# Mutating a helical minibinder against TnpV

The starting design was a 68-residue minibinder that rested its second and third helices against a mostly helical patch of the TnpV protein from Eubacteriales. Every verdict on binding here came from a computed score of the interface, and the structures too were predicted rather than measured.

Target sequence: MTNELPDEIMENGIHYTLVGDYYFPTCMLADRSPNGKWASLYERYLQEKHPNEYVRLIWADELSALLEAVQRECEERVEVLVREMAEAEGVNEALKENRQMEWVRRMEMICGRVEEVVREEIIG

Starting binder sequence: GPLVSQEKFMELMKGVAKKLAGANLEEAGKIMIDFAIENKKVLSKEHKEILLDFFAYVQEIKEKEENQ

Co-folded model of the target and the binder:
Amino acid sequence: MTNELPDEIMENGIHYTLVGDYYFPTCMLADRSPNGKWASLYERYLQEKHPNEYVRLIWADELSALLEAVQRECEERVEVLVREMAEAEGVNEALKENRQMEWVRRMEMICGRVEEVVREEIIG
Amino acid sequence: GPLVSQEKFMELMKGVAKKLAGANLEEAGKIMIDFAIENKKVLSKEHKEILLDFFAYVQEIKEKEENQ
Repeated sequence: MTNELPDEIMENGIHYTLVGDYYFPTCMLADRSPNGKWASLYERYLQEKHPNEYVRLIWADELSALLEAVQRECEERVEVLVREMAEAEGVNEALKENRQMEWVRRMEMICGRVEEVVREEIIG
Repeated sequence: GPLVSQEKFMELMKGVAKKLAGANLEEAGKIMIDFAIENKKVLSKEHKEILLDFFAYVQEIKEKEENQ
């Protein structure tokens, strides 16, 4: 049996990515690709709830640009909200250095709340 | 590639209209999207505008049917 560490794990509904020897909450890793999770979420929303608008975007050759913009804007929104909530709650570099597991746990909770806020902003 | 003639356009529109008539709201959305992808390159701007108006009309009707 090999002792390979998986590249991603999920615990309590939160995804983690292996970076070097550490698992970090995946929401803290930037994903600027047009096929990222926010782009995919918004595309599915359009297909299911607004198929006529989806057709218009395809025929106008505007779909890819829209999805890229949604992904980028959501990533930027997440970054801002995580930073603001972390600052407001005292989740900072000192905590990270002195109580790393507490820092990870609190960041995980912040990321979860932020993702729910951003999701409601785009498909609400 | 060449755009479809007016006769072929009417044939395509009647074909998709028949599929939509038998569909619920969710199915109709999938039919519209599949049709749009399949025919993107052969439809003129003017034909696309007609179809968008038609699809919006069908969607409105099916939304009302689901609320009754």

The target's Trp59 lay among binder residues Ala36, Lys40, Leu43, Lys48, Leu51 and Leu52, with Lys40 also forming a salt bridge to target Asp61. Binder Ile33 and Ile37 extended the contact along helix 2, while Phe55 and Gln59 on helix 3 leaned against target Val55 and Pro51, respectively.

## 1. I37N

This mutation put asparagine in place of binder Ile37, a helix 2 residue that lay against target Ile58. It ranked far worse than the starting design and was dropped. The variant had no reliably modelled position on the target. Two isoleucines meeting shield each other from water, and a polar amide was probably a poor substitute in that pairing.

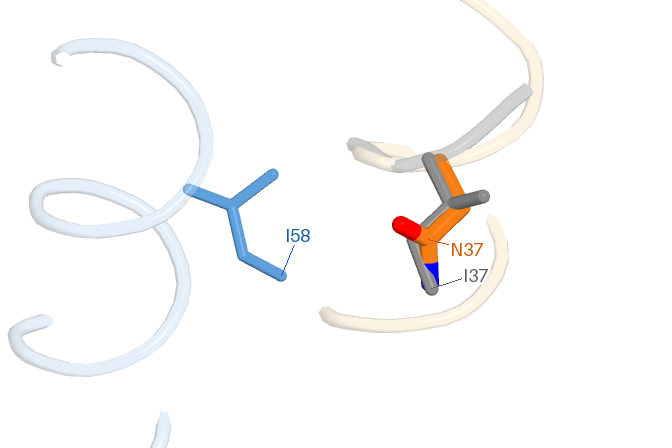
I37N is shown with the old side chain in gray, the new one in orange and target Ile58 in blue. The close-ups each come from a single predicted structure, whose polar contacts are dashed; the description keeps to bonds found in a majority of the models.

## 2. K14E

Binder Lys14, on helix 1, had no consistent contact with the target and was changed to glutamate. The charge reversal was predicted to be beneficial, and this variant became the best design so far. Glu14 had no lasting target partner either, so contacts did not explain the gain. An altered charge balance within the binder was one possibility.

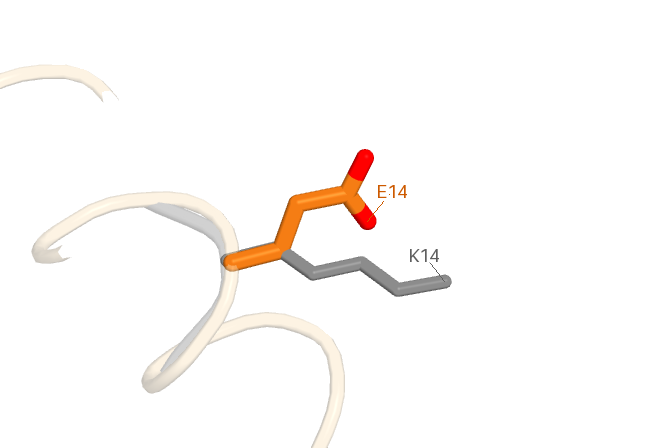
K14E is shown with no target residue close enough to draw.

## 3. M32T

On helix 2, binder Met32 only grazed target Val55, and threonine took its place. The variant ranked better, so the best design so far now carried both K14E and M32T.

Thr32 lightly brushed target Pro51, Asn52 and Val55, but the more notable changes were on binder helix 3. There Phe55 traded its packing against target Val55 for a backbone hydrogen bond with target Asn52, and Gln59 traded its packing against target Pro51 for a hydrogen bond to the same asparagine. The shorter side chain may have let helix 3 settle into this arrangement.

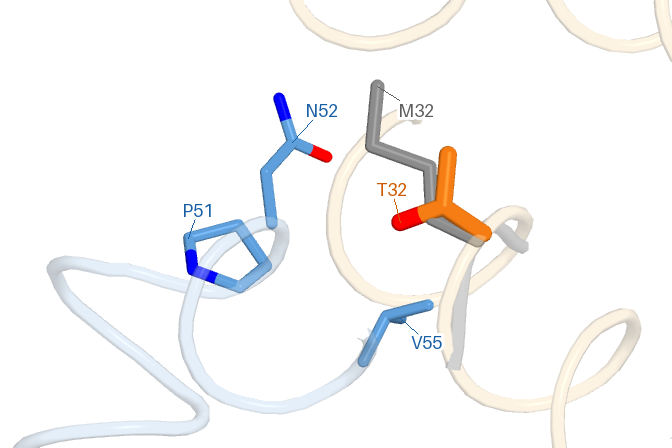
M32T appears beside target Pro51, Asn52 and Val55.

## 4. Q59M

Binder Gln59, now hydrogen-bonded to target Asn52 from helix 3, was replaced with methionine. The mutation was predicted to destabilize the complex severely and was not kept. Met59 made only glancing contact with target Pro51 and Asn52, and the binder shifted on the target. Methionine has a similar reach to glutamine but lacks its amide, which suggested that the hydrogen bond had helped hold the binder in place.

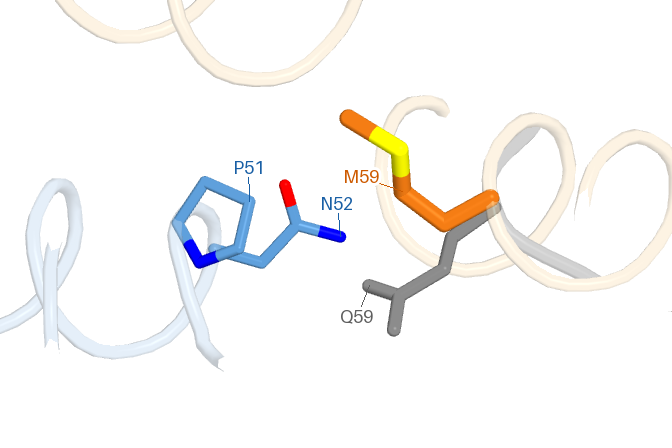
Target Pro51 and Asn52 are drawn next to Q59M.

## 5. I33N

Asparagine replaced binder Ile33, which reached from helix 2 to nestle against target Gln47, Pro51 and Tyr54. By the score, the result was far inferior to the best design so far. No dependable bound arrangement emerged. The proline and tyrosine rings offered a largely nonpolar surface, where an amide would probably have shed water without gaining enough hydrogen bonds in return.

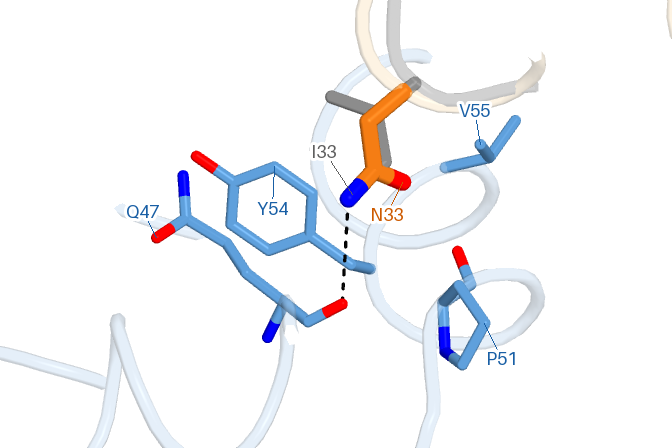
I33N is shown among target Gln47, Pro51, Tyr54 and Val55.

## 6. T32R

Binder Thr32, in light contact with target Pro51, Asn52 and Val55, became a long, positively charged arginine. This was expected to hurt binding greatly, and threonine stayed. Arg32 formed a hydrogen bond to target Asn52, while binder Gln59 lost its own and binder Phe55 regained its packing against target Val55. Arginine probably disturbed the arrangement that threonine had allowed, so its new hydrogen bond came at a cost elsewhere.

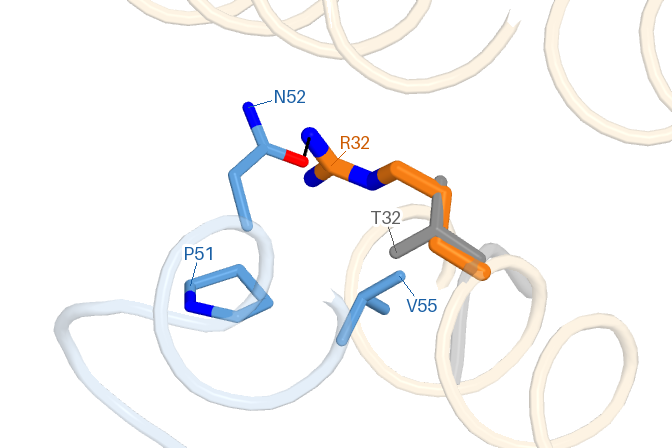
The view of T32R includes target Pro51, Asn52 and Val55.

## 7. V42I

At the end of helix 2, binder Val42 had no steady partner on the target and was enlarged to isoleucine. The mutation was predicted to be neutral and was not carried forward. Ile42 likewise made no sustained contact, so the extra carbon presumably found room without affecting the interface.

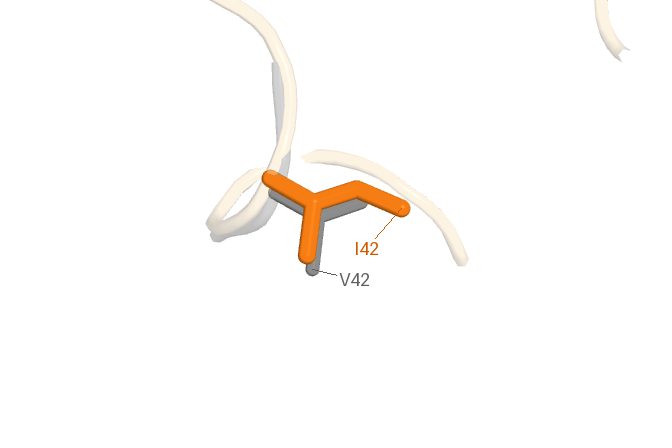
V42I is pictured without target residues, none being near enough.

## 8. Q6E

Glutamate replaced binder Gln6, a helix 1 residue with no regular target contact. The variant ranked about level with the best design so far, which was retained. Glu6 did not engage the target either. Added negative charge on helix 1 therefore did not appear to be a general route to the gain seen with K14E.

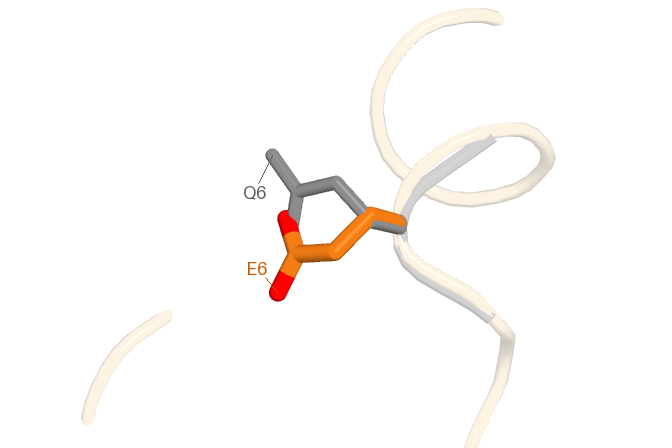
The close-up of Q6E has no target residue within drawing range.

## 9. F55Y

Binder Phe55, on helix 3, shared a backbone hydrogen bond with target Asn52, and this mutation added a hydroxyl to its ring. It was predicted to be strongly deleterious and was discarded. The variant could not be placed on the target with confidence. Tyrosine has the same backbone atoms, so that hydrogen bond alone did not explain the result. The hydroxyl may have lacked space or a polar partner.

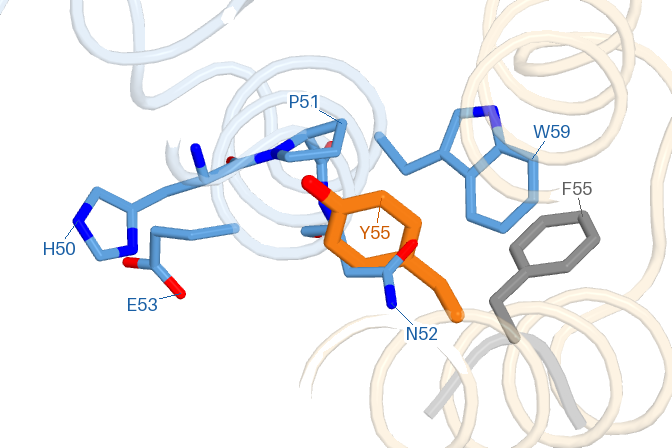
F55Y is laid onto the earlier design's pose, with target His50, Pro51, Asn52, Glu53 and Trp59 drawn.

## 10. F55V

The same binder Phe55, with its backbone link to target Asn52, was next changed to the smaller valine. This variant ranked far below the best design so far, and how it would sit on the target was uncertain. Valine fills less space and favors helices less. Taken with F55Y, the result suggested that the plain phenyl ring provided a close fit, perhaps supporting the binder's own helices.

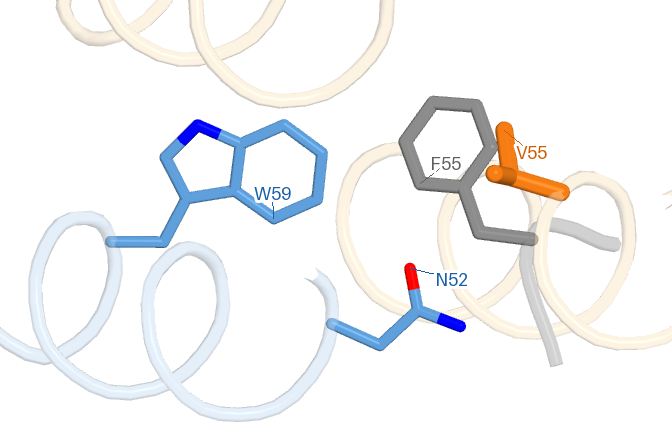
F55V appears with target Asn52 and Trp59.

## 11. I33F

Binder Ile33, packed against target Gln47, Pro51 and Tyr54, was exchanged for phenylalanine. A large destabilization of the complex was predicted, so isoleucine remained. The modelling gave no trustworthy placement from which to read new contacts. Since both a polar amide and a larger nonpolar ring fared badly, this site seemed to depend on shape as well as hydrophobicity.

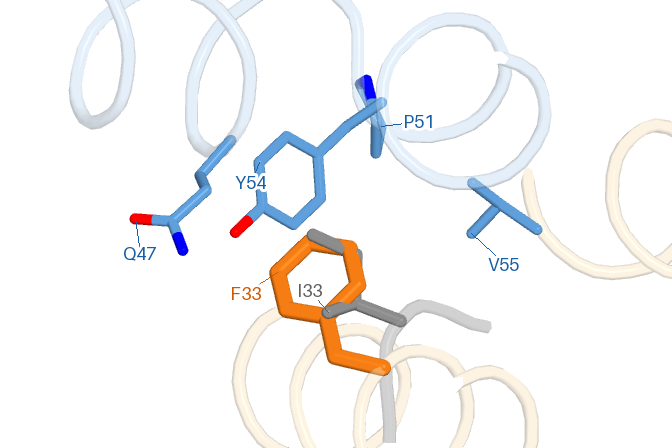
Target Gln47, Pro51, Tyr54 and Val55 are shown around I33F.

## 12. T32F

Phenylalanine was also tried in place of binder Thr32, which skimmed target Pro51, Asn52 and Val55. The variant was much inferior by the score and was set aside. Phe32 pressed against target Val55 and Trp59, while binder Phe55 picked up packing with target Pro51 and Asn52 but lost its backbone hydrogen bond to Asn52. As with arginine, the bulk probably unsettled helix 3, and the added packing did not compensate.

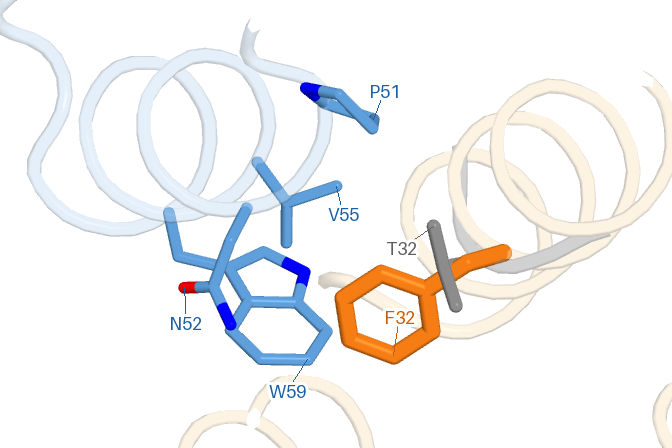
T32F is drawn with target Pro51, Asn52, Val55 and Trp59.

## 13. A36L

Binder Ala36, on helix 2, sat against target Val55 and Trp59 and shared a backbone hydrogen bond with that tryptophan. Changing it to leucine was expected to hurt badly, and alanine was kept. No convincing complex was modelled. The two proteins probably approached so closely here that a methyl group fitted where leucine could not.

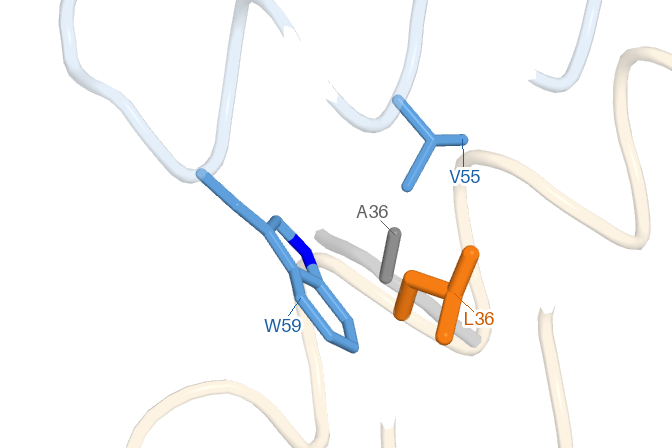
A36L is shown next to target Val55 and Trp59.

## 14. K48R

On helix 3, binder Lys48 lay against target Trp59, and the mutation to arginine preserved its positive charge. The variant ranked worse than the best design so far. Arg48 still packed against the tryptophan and added a hydrogen bond to its backbone, so the contacts gave no clear reason for the decline. Drawing the broad guanidinium group out of water may have cost more than the bond returned.

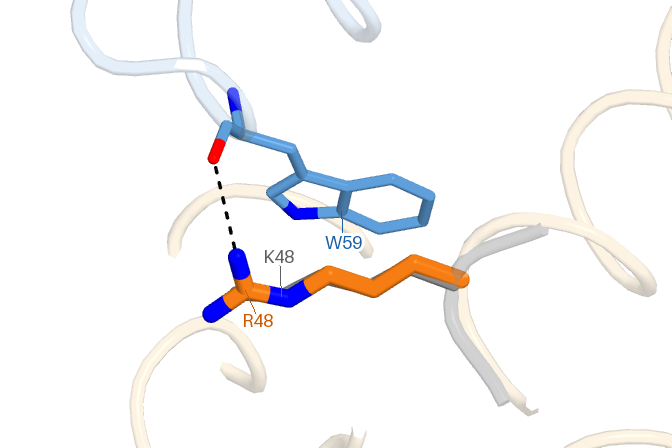
K48R is pictured alongside target Trp59.

## 15. T32D

Aspartate, short and negatively charged, replaced binder Thr32 at its faint contact with target Pro51, Asn52 and Val55. The mutation was predicted to be highly deleterious and was rejected. The binder's position was no longer well defined. Bulk could hardly account for this result, but a charge near the target's proline and valine might have. Across methionine, threonine, arginine, phenylalanine and aspartate, the position appeared to prefer a side chain both small and uncharged.

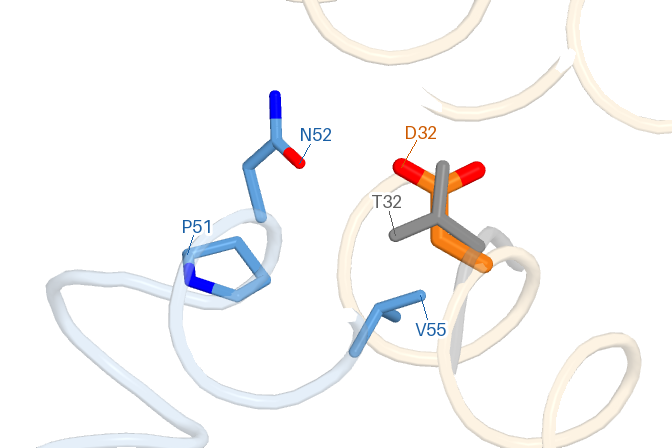
Target Pro51, Asn52 and Val55 accompany T32D in this view.

## 16. A21L

Binder Ala21, on helix 1, made no persistent contact with the target and was changed to leucine. The mutation was expected to make little difference, and the best design so far stood. Leu21 found no steady target partner. The contrast with A36L suggested that the price of the same added bulk depended on where it sat.

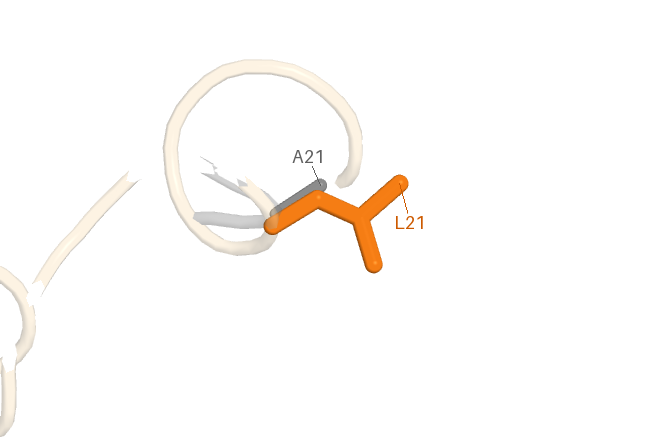
A21L is shown, with the target too distant for any of its residues to be drawn.

## 17. A56P

Proline was substituted for binder Ala56, a helix 3 residue that just reached target Asn52. The variant ranked far worse and was not retained. No reliable bound structure was obtained. Proline lacks the backbone amide hydrogen that a helix uses, so it probably distorted the stretch carrying binder Phe55 and Gln59.

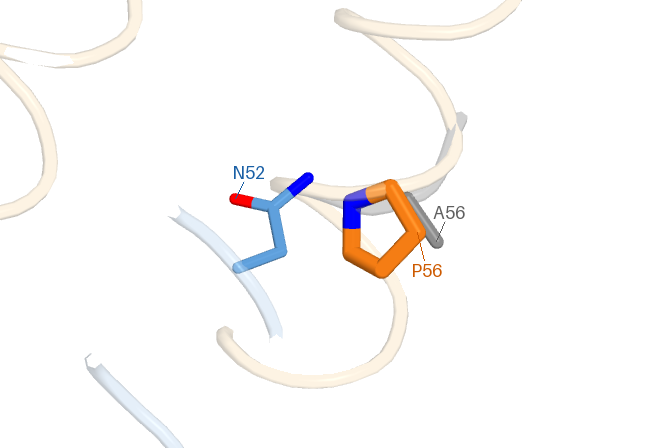
A56P appears near target Asn52.

## 18. L52Y

Binder Leu52, on helix 3, fitted against target Val55, Arg56 and Trp59 and was changed to tyrosine. The result was inferior by the score, and leucine stayed. Tyr52 kept the contact with target Arg56 and gained one with Asn52, but no longer packed against the target's Val55 or Trp59. Giving up those nonpolar partners was the likely cost.

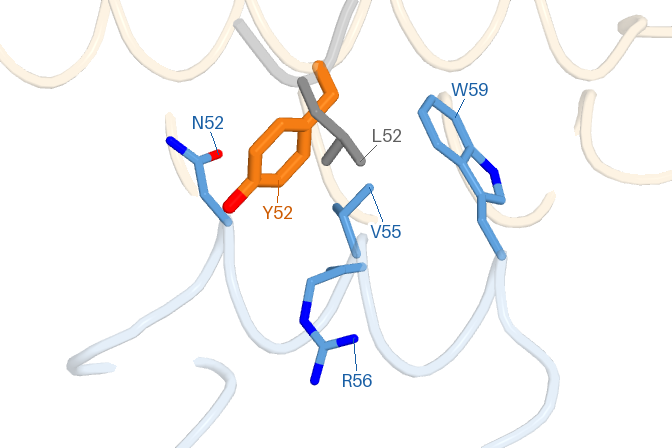
L52Y is shown with target Asn52, Val55, Arg56 and Trp59.

## The final design

The best design overall came from trial 3 and carried K14E and M32T. It ranked far better than the starting design, and its interface was predicted with confidence.

Final binder sequence: GPLVSQEKFMELMEGVAKKLAGANLEEAGKITIDFAIENKKVLSKEHKEILLDFFAYVQEIKEKEENQ

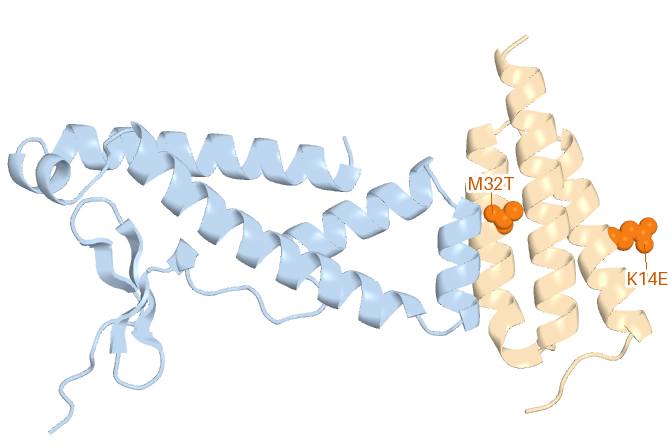
The whole final complex is shown with the target in pale blue, the binder in pale orange and the side chains changed by K14E and M32T as orange spheres.

## What this target wanted from a binder

The predictions favored a snug, largely nonpolar surround for target Trp59, built from binder Ala36, Leu43, Leu51, Leu52, Lys40 and Lys48. Alanine was preferred to leucine at binder position 36, lysine to arginine at 48, and leucine to tyrosine at 52. In the final model, binder Lys40 also paired with target Asp61, packed against target Ile58 and hydrogen-bonded to the latter's backbone, although Lys40, Leu43 and Leu51 were never varied. Isoleucine was favored at binder position 33, against target Gln47, Pro51 and Tyr54, and at 37, against target Ile58.

Around target Asn52, the predictions favored hydrogen bonds involving the binder's Gln59 and Phe55, with a small, uncharged threonine nearby at position 32. Although Phe55 took part through a backbone bond, neither tyrosine nor valine could stand in for it. Away from the interface, glutamate was favored at binder position 14 for reasons that remained unclear.

The predictions argued against a polar side chain at binder position 33 or 37, extra bulk at 32, 33 or 36, charge at 32, loss of the amide at 59, and proline within helix 3. They generally favored preserving the existing fit over adding a contact with a larger side chain.